The target was the PTS system transporter subunit IIA from Lactobacillaceae.

Target sequence: MFIKERTDLNEVNVTTDVHTDVAVPAEKHAALGTIATILSTNRPISADELRDNLIAREDESSTGFGNGVAIPHAKVNGLTEPFVGVVTFKQPVAWDSLDGQPVSIAIVLVMPDQNGADKLHLKMLSKLARKLMDDDFIKALKDAQHDGSQMTKVLDRVL

Starting nanobody (VHH) sequence: EVQLVESGGGLVQPGGSLRLSCAASGFTLSKYYMSWVRQAPGKGLEWIGRINSRGRTKYNPSLESLVTISRDNSKNTLYLQMNSLRAEDTATYYCARHLAVVDYDSPEFFDYWGQGTTVTVSS

Predicted starting complex, target first:
Amino acid sequence: MFIKERTDLNEVNVTTDVHTDVAVPAEKHAALGTIATILSTNRPISADELRDNLIAREDESSTGFGNGVAIPHAKVNGLTEPFVGVVTFKQPVAWDSLDGQPVSIAIVLVMPDQNGADKLHLKMLSKLARKLMDDDFIKALKDAQHDGSQMTKVLDRVL
Amino acid sequence: EVQLVESGGGLVQPGGSLRLSCAASGFTLSKYYMSWVRQAPGKGLEWIGRINSRGRTKYNPSLESLVTISRDNSKNTLYLQMNSLRAEDTATYYCARHLAVVDYDSPEFFDYWGQGTTVTVSS
């Protein structure tokens, strides 16, 4: 049996996990707690660790990119591959965003804590981060914020 | 056109100190996370530390006691102060700009790099 590393034989895809119209608490730290609980479900990671690490990152400076979008991100133990969680909110939450707007869409990047993700996974995550500087992509995200199927299609254009 | 130009490298004796500069043009340096990275001969990239838009720093724990990152917004210039230099600190030193608000320290998240400045620590 010939076994090439999977990264050589198949393009590595970053898993996405989409949750639309989530009722989150109206305060950023509490909202990150709800996000962490949702995104740790069915994964070998601690919800408490993810929450704490997302909050610690947010406390350095806001991840509120602008136009109602934030990109919370953290590393966490137990994870072997990075993933992207998308959580959209029923009601906007104040996030101290760069443009002063509240956030309704959280695009959460989660990476393994030890040695980081492999190079191909990092490349896919960085590709997403680059698209977040594209106004047309942001518009597509906002158009899809209440429709998980549509949101998945928007993310599939990148990931 | 975004450019980053490092300077201040050279030959320094063990135990010495050196301040590297990174002059930024084409963007406002203080609006981005910025990193210093080094590469010793024959080795991989080693992340040194970063500074965010509010001036807060984070360092590689193995280097934390030896380095200080600062900036001068009026000159659009980032600095790396290095103290108590040792032979193993011989490397090419780069500054790099992070993508957006992402503070991950992996090179995949850096969109612009300087050409580097070489520091040699030797008697």

Every structure and binding outcome described here was computed, not measured.

## Design 1: S106D and F109Y

Both changes fell in the binder's CDR3 (residues are numbered sequentially along each chain). Ser106 had only grazed target Leu122, while Phe109 lay against the helical target residues Leu122, Leu125 and Ser126. For S106D with F109Y, the model expected binding to rise, and this design became the current lead.

Asp106 settled against Leu122, and Tyr109 kept Leu122 and Ser126. The pose also shifted, bringing binder Tyr32 onto target Leu98 but breaking the salt bridge between binder Arg50 and target Glu60. The gain may have reflected this reseating, and neither change could be credited alone.

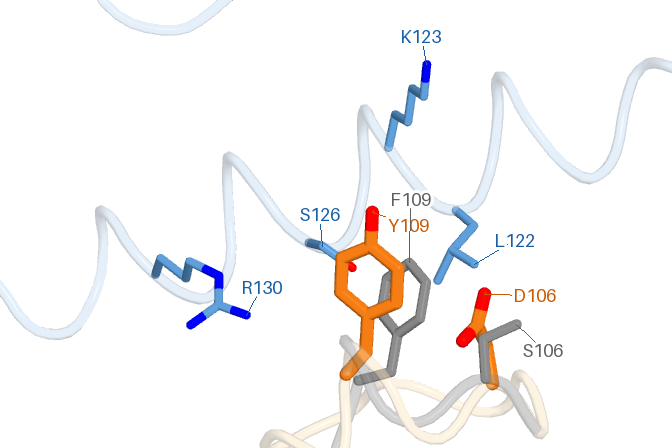
S106D and F109Y near target Leu122, Ser126 and Arg130, with the old binder laid onto the new pose, old side chains gray, new ones orange and target residues blue. The close-ups each come from a single predicted structure, whose polar contacts are dashed; a bond that most other predictions lack is treated as absent in the text.

## Design 2: S53G

In CDR2, Ser53 had hydrogen-bonded to the backbone of target Glu60 and touched target Ser61. Variant S53G was predicted to roughly preserve affinity, so the current lead stayed.

Gly53 and binder Arg54 both bonded to Glu60 backbone to backbone, which probably made up for the missing hydroxyl.

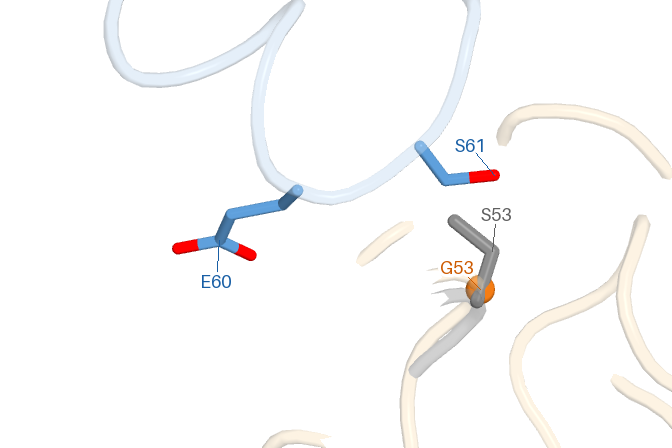
S53G beside target Glu60 and Ser61.

## Design 3: N52L and V101D

Asn52 in CDR2 had rested against target Glu60. Val101 in CDR3 had nestled among target Thr63, Phe65 and Ile71, its backbone bonded to target Arg57. When N52L and V101D were tried, modelled binding dropped sharply.

No reliable pose emerged. Burying a charge in valine's largely nonpolar site was a plausible cause, although Leu52 may have contributed.

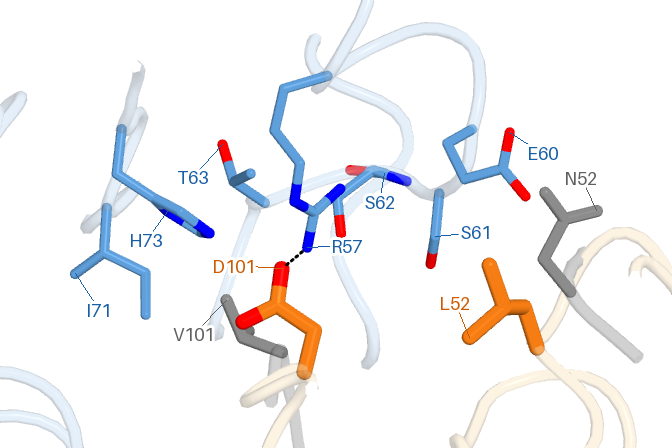
N52L and V101D with target Arg57, Glu60, Thr63 and Ile71.

## Design 4: N52S

Binder Asn52, which leaned on target Glu60, was next changed alone. Following N52S, the target was predicted to be bound better than by the current lead, and the change was kept.

Ser52 still touched Glu60 and added a hydrogen bond to its backbone. Binder Arg50 regained its salt bridge to Glu60, binder Ser53 bonded to target Ser61, and binder Tyr104 reached target Leu125. The shorter polar side chain probably let CDR2 sit more snugly.

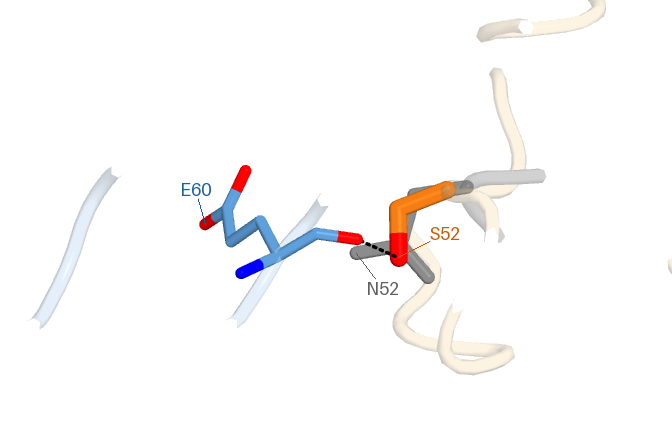
N52S beside target Glu60.

## Design 5: S53G and R54H

Binder Ser53 had hydrogen-bonded to target Ser61 and the Glu60 backbone, while its neighbor Arg54 lay along target Asp59 and Glu60, bonding to their backbones. When S53G and R54H were applied, binding was expected to strengthen, and both entered the current lead.

Gly53 bonded to Glu60 through its main chain. His54 kept arginine's contacts and also touched Ser61. Since S53G alone had been neutral, the ring's fit against this target loop was the likelier source of the gain, though that earlier test lacked Ser52.

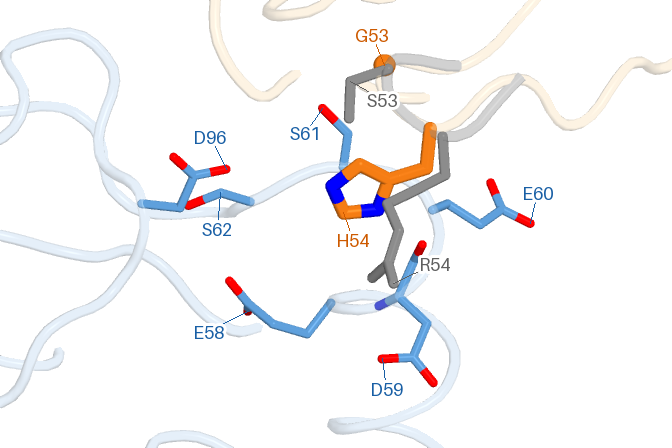
S53G and R54H near target Asp59, Glu60 and Ser61.

## Design 6: V101P and Y104L

In CDR3, Val101 had contacted target Thr63, Phe65 and Ile71 and made a backbone hydrogen bond to target Arg57. Binder Tyr104 had lain against target Asp118, His121 and Leu122, bonding to His121. For V101P with Y104L, the model expected binding to fall steeply.

The binder could not be placed with confidence. Proline lacks a backbone NH and constrains a loop, and leucine lacks tyrosine's hydroxyl, so either change could have removed an anchor.

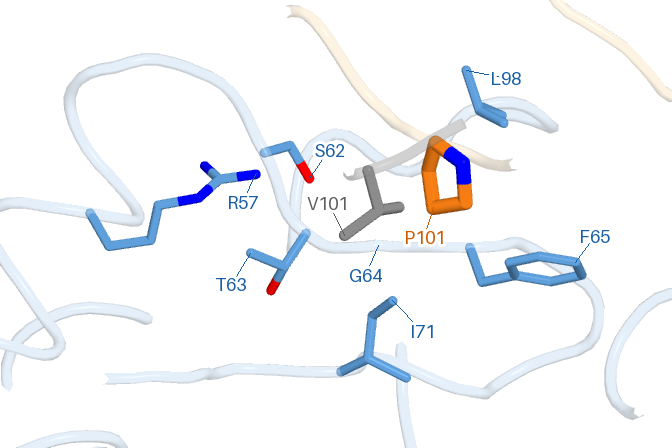
V101P among target Arg57, Thr63, Phe65 and Ile71.

## Design 7: G53D

Binder Gly53 had shared a main-chain hydrogen bond with target Glu60. Variant G53D was predicted to lower affinity greatly.

Asp53 bonded to target Ser61 instead. In CDR1, Lys31 lost its bond to the backbone of target Ser97, and Tyr33 came away from target Arg57. Serine had been tolerated here, so the likely trouble was a larger, negative side chain beside the target's acidic Asp59 and Glu60.

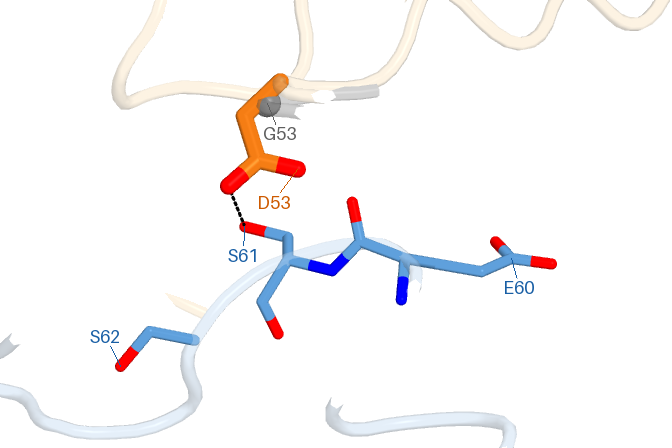
G53D beside target Glu60, Ser61 and Ser62.

## Design 8: H54T and Y109M

Binder His54 had spanned target Asp59, Glu60 and Ser61, and binder Tyr109 had covered target Leu122, Ser126 and Arg130. With H54T and Y109M in place, binding dropped, according to the model.

Thr54 still bonded to the target backbone but packed only against Glu60, and Met109 missed Arg130. The bond from binder Lys31 to target Ser97 also went. Losing the rings probably reduced surface fit, though their shares could not be separated.

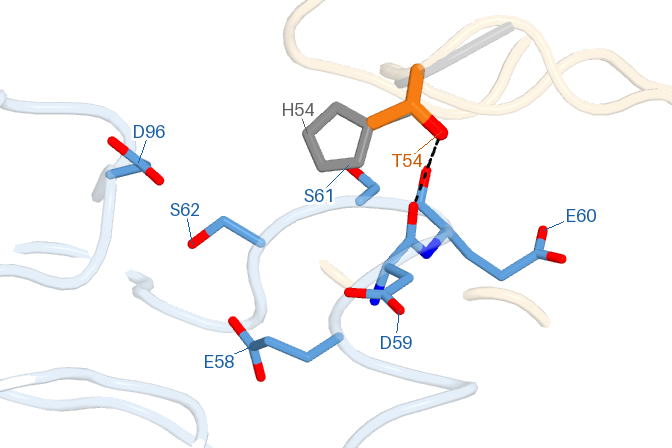
H54T near target Asp59, Glu60 and Ser61.

## Design 9: D106M

Asp106 in CDR3 had rested on target Leu122. Following D106M, the target was predicted to be bound far worse than by the current lead.

Met106 touched the same leucine, and binder Tyr104 even gained a hydrogen bond to target Asp118. The contacts did not explain the loss.

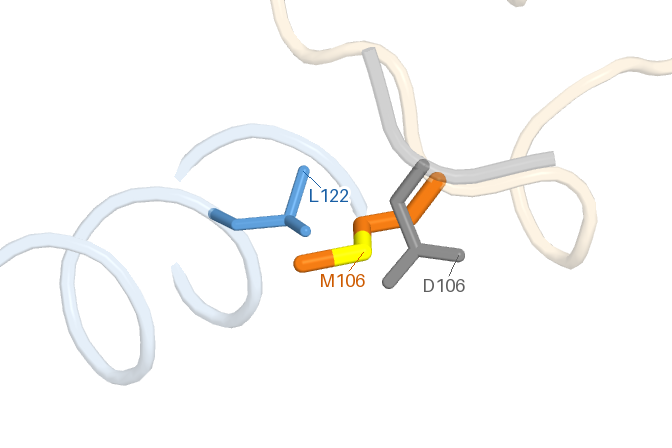
D106M beside target Leu122.

## Design 10: Y109A

The ring of binder Tyr109 had lain across target Leu122, Ser126 and Arg130. When Y109A was applied, binding was expected to persist about unchanged, and the current lead kept its tyrosine.

Ala109 only brushed Leu122 and Ser126. Binder Glu108 gained a backbone hydrogen bond to Arg130, while binder Gly53 lost its bond to target Glu60. Apparently the ring contributed little, or small rearrangements compensated for it.

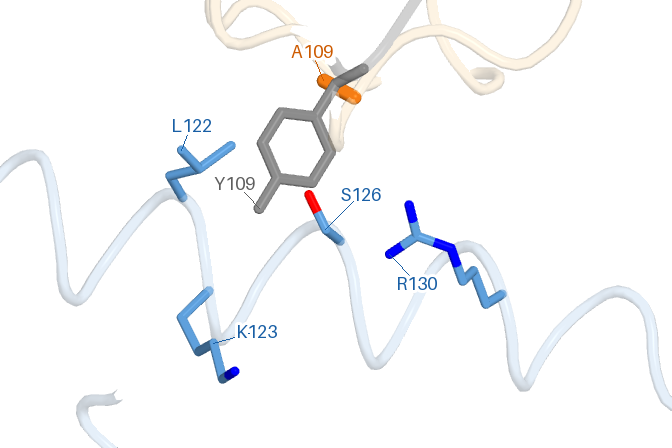
Y109A facing target Leu122, Ser126 and Arg130.

## Design 11: V102W

Val102 in CDR3 had sat against target Leu125. For V102W, the model expected a large fall in binding.

No dependable pose was found. Tryptophan was probably too bulky for the space between the binder loop and the target helix, however well its hydrophobicity matched leucine.

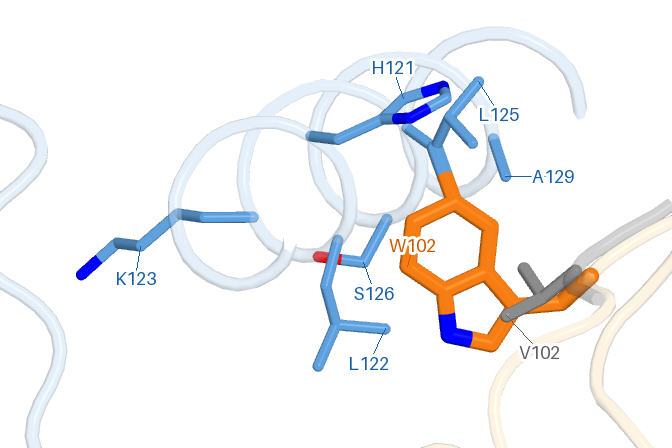
V102W near target Leu122, Leu125 and Ala129.

## Design 12: A100Y and Y104L

In CDR3, Ala100 had touched target Phe65, and Tyr104 had contacted target Asp118, His121 and Leu122. The variant carrying A100Y and Y104L was predicted to lower affinity.

Tyr100 kept Phe65, reached target Leu98 and bonded to the backbone of target Gly64, but binder Tyr32 lost Leu98. Leu104 gave up Asp118 and the hydrogen bond to His121. Either displacement of CDR1 or the smaller side chain at 104 might have outweighed the new contacts.

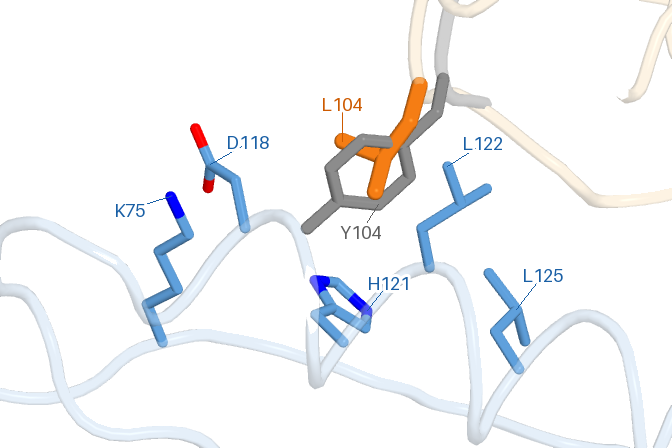
Y104L near target Asp118, His121 and Leu122.

## Design 13: S52R

Binder Ser52 had hydrogen-bonded to the backbone of target Glu60. Once S52R was tried, computed binding dropped a long way.

Arg52 formed a salt bridge with Glu60 but lost the backbone bond. Binder Tyr33 left target Arg57, and binder Asp103 came near the like-charged Glu60. The long side chain probably disturbed a close fit, costing more than the charge pair returned.

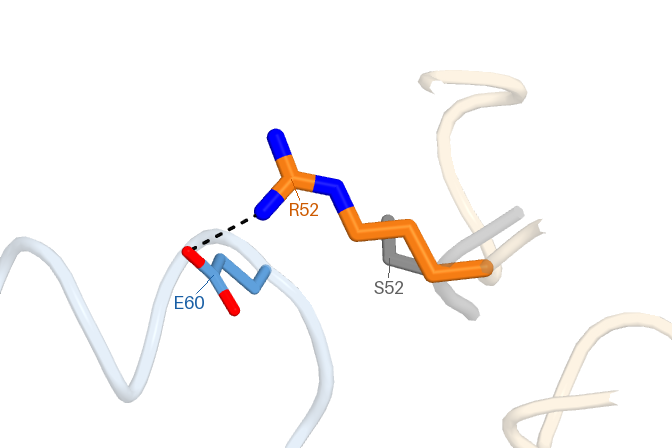
S52R beside target Glu60.

## Design 14: D103W

Asp103 in CDR3 had formed a salt bridge with target Arg57 and a hydrogen bond with target His73. Following D103W, predicted binding was much poorer than the current lead's.

Trp103 scarcely reached either residue, and binder Val101 and Tyr104 stopped packing against target Phe65 and His121, respectively. This polar site seemed to need a compact carboxylate, which a large neutral ring could not replace.

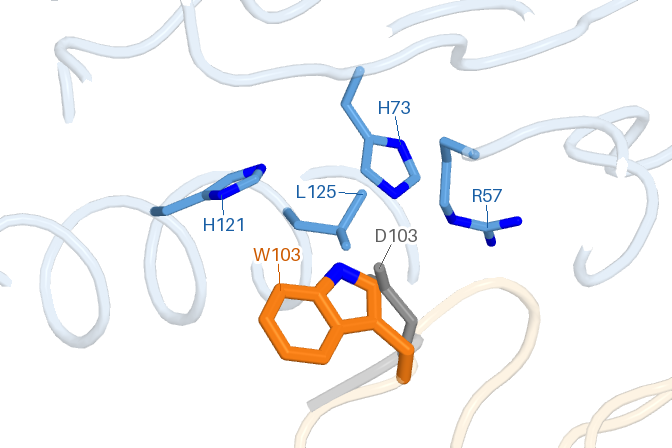
D103W near target Arg57, His73 and His121.

## Design 15: S52T and V101P

Binder Ser52 had bonded to the backbone of target Glu60, while binder Val101 engaged target Arg57, Thr63, Phe65 and Ile71. When S52T and V101P were applied, binding was expected to weaken severely.

The model gave no trustworthy pose. Both designs containing Pro101 had now ended this way, which cast suspicion on proline, although it was never tested alone.

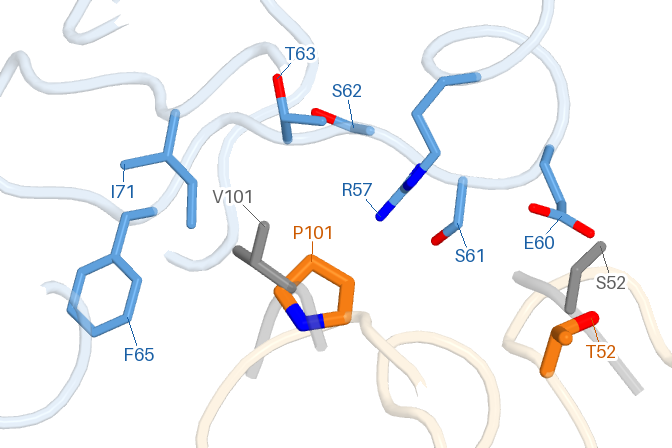
S52T and V101P with target Arg57, Glu60, Phe65 and Ile71.

## Design 16: V101A and V102T

Binder Val101 had packed among target Thr63, Phe65 and Ile71, and its neighbor Val102 against target Leu125. For V101A with V102T, the model expected binding to fall heavily.

Ala101 kept the backbone bond to target Arg57 but no longer reached Phe65. Thr102 still touched Leu125, while CDR1 lost hydrogen bonds to target Ser97 and Arg57. An underfilled site, a hydroxyl beside leucine, or both may have weakened the nonpolar packing.

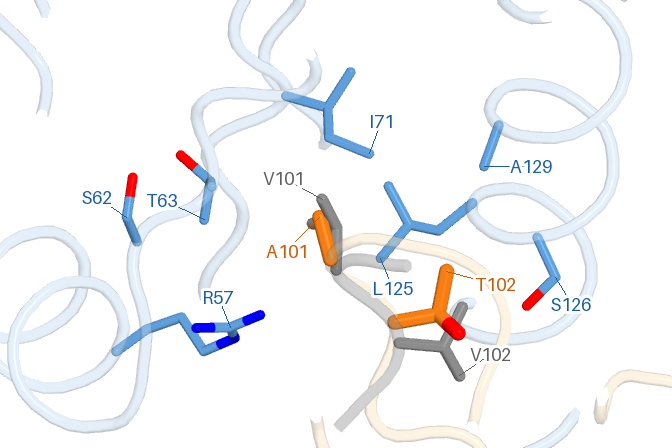
V101A and V102T near target Thr63, Ile71 and Leu125.

## Design 17: H54R and Y104L

Binder His54 had lain along target Asp59, Glu60 and Ser61, and binder Tyr104 against target Asp118, His121 and Leu122. The combination of H54R and Y104L was predicted to reduce affinity.

Arg54 lost Ser61 and the bond to the Asp59 backbone, and Leu104 again lost Asp118 and the bond to His121. Binder Arg56 replaced Arg50 as the salt-bridge partner of Glu60. The result was consistent with both rings being useful, but isolated neither.

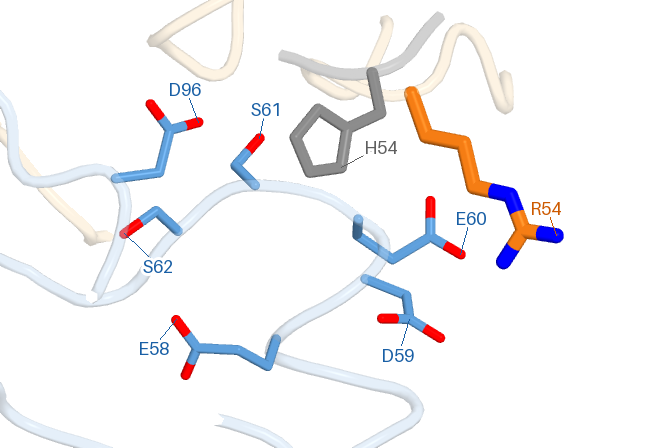
H54R near target Asp59, Glu60 and Ser61.

## Design 18: L29V

Leu29 in CDR1 had made no lasting contact with the target. When L29V was tried, modelled binding rose, and this design became the current lead.

Val29 made no lasting contact either, so the contacts offered no explanation. An indirect effect on the shape of CDR1 was possible.

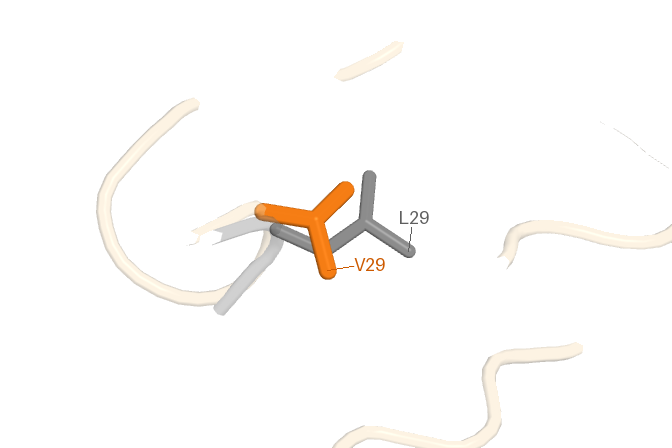
L29V, with no target residue close enough to be drawn.

## What the predictions favored

Design 18 was the best overall, with far better predicted binding than the start. It carried L29V, N52S, S53G, R54H, S106D and F109Y.

Final sequence: EVQLVESGGGLVQPGGSLRLSCAASGFTVSKYYMSWVRQAPGKGLEWIGRISGHGRTKYNPSLESLVTISRDNSKNTLYLQMNSLRAEDTATYYCARHLAVVDYDDPEYFDYWGQGTTVTVSS

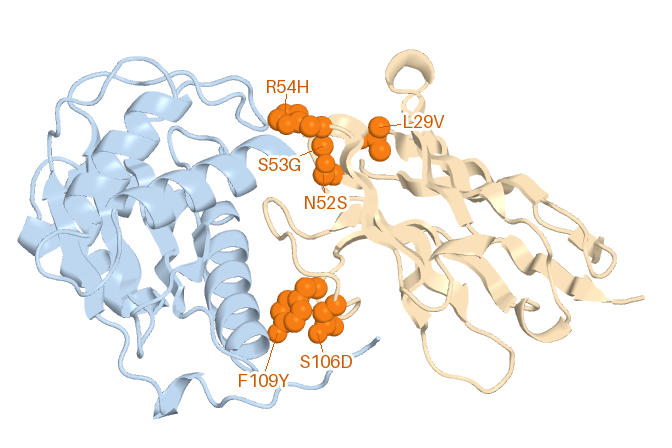
The final complex, with the target pale blue, the binder pale orange and side chains that differ from the start as orange spheres.

In the binder's CDR3, the predictions favored medium-sized nonpolar residues: Val101 against target Thr63, Phe65 and Ile71, and Val102 against target Leu125. They also favored a carboxylate at 103 for target Arg57 and His73, aspartate over methionine at 106 and, on evidence from paired changes only, tyrosine at 104 beside target His121. Position 109 tolerated losing its ring.

In CDR2, they favored a close fit to the target backbone around Glu60, with a small polar serine at 52, glycine or serine at 53 and probably histidine at 54. Binder Arg50 supplied a salt bridge to Glu60. In CDR1, Lys31 and Tyr32 rested on target Leu98 and Tyr33 on target Arg57, while valine was preferred at the noncontacting position 29.

The predictions argued against bulk at binder positions 52, 102 and 103, against aspartate at 53 and, less directly, against charge, proline or a smaller side chain at 101. A new salt bridge or hydrogen bond did not ensure better predicted binding when the surrounding contacts were disturbed.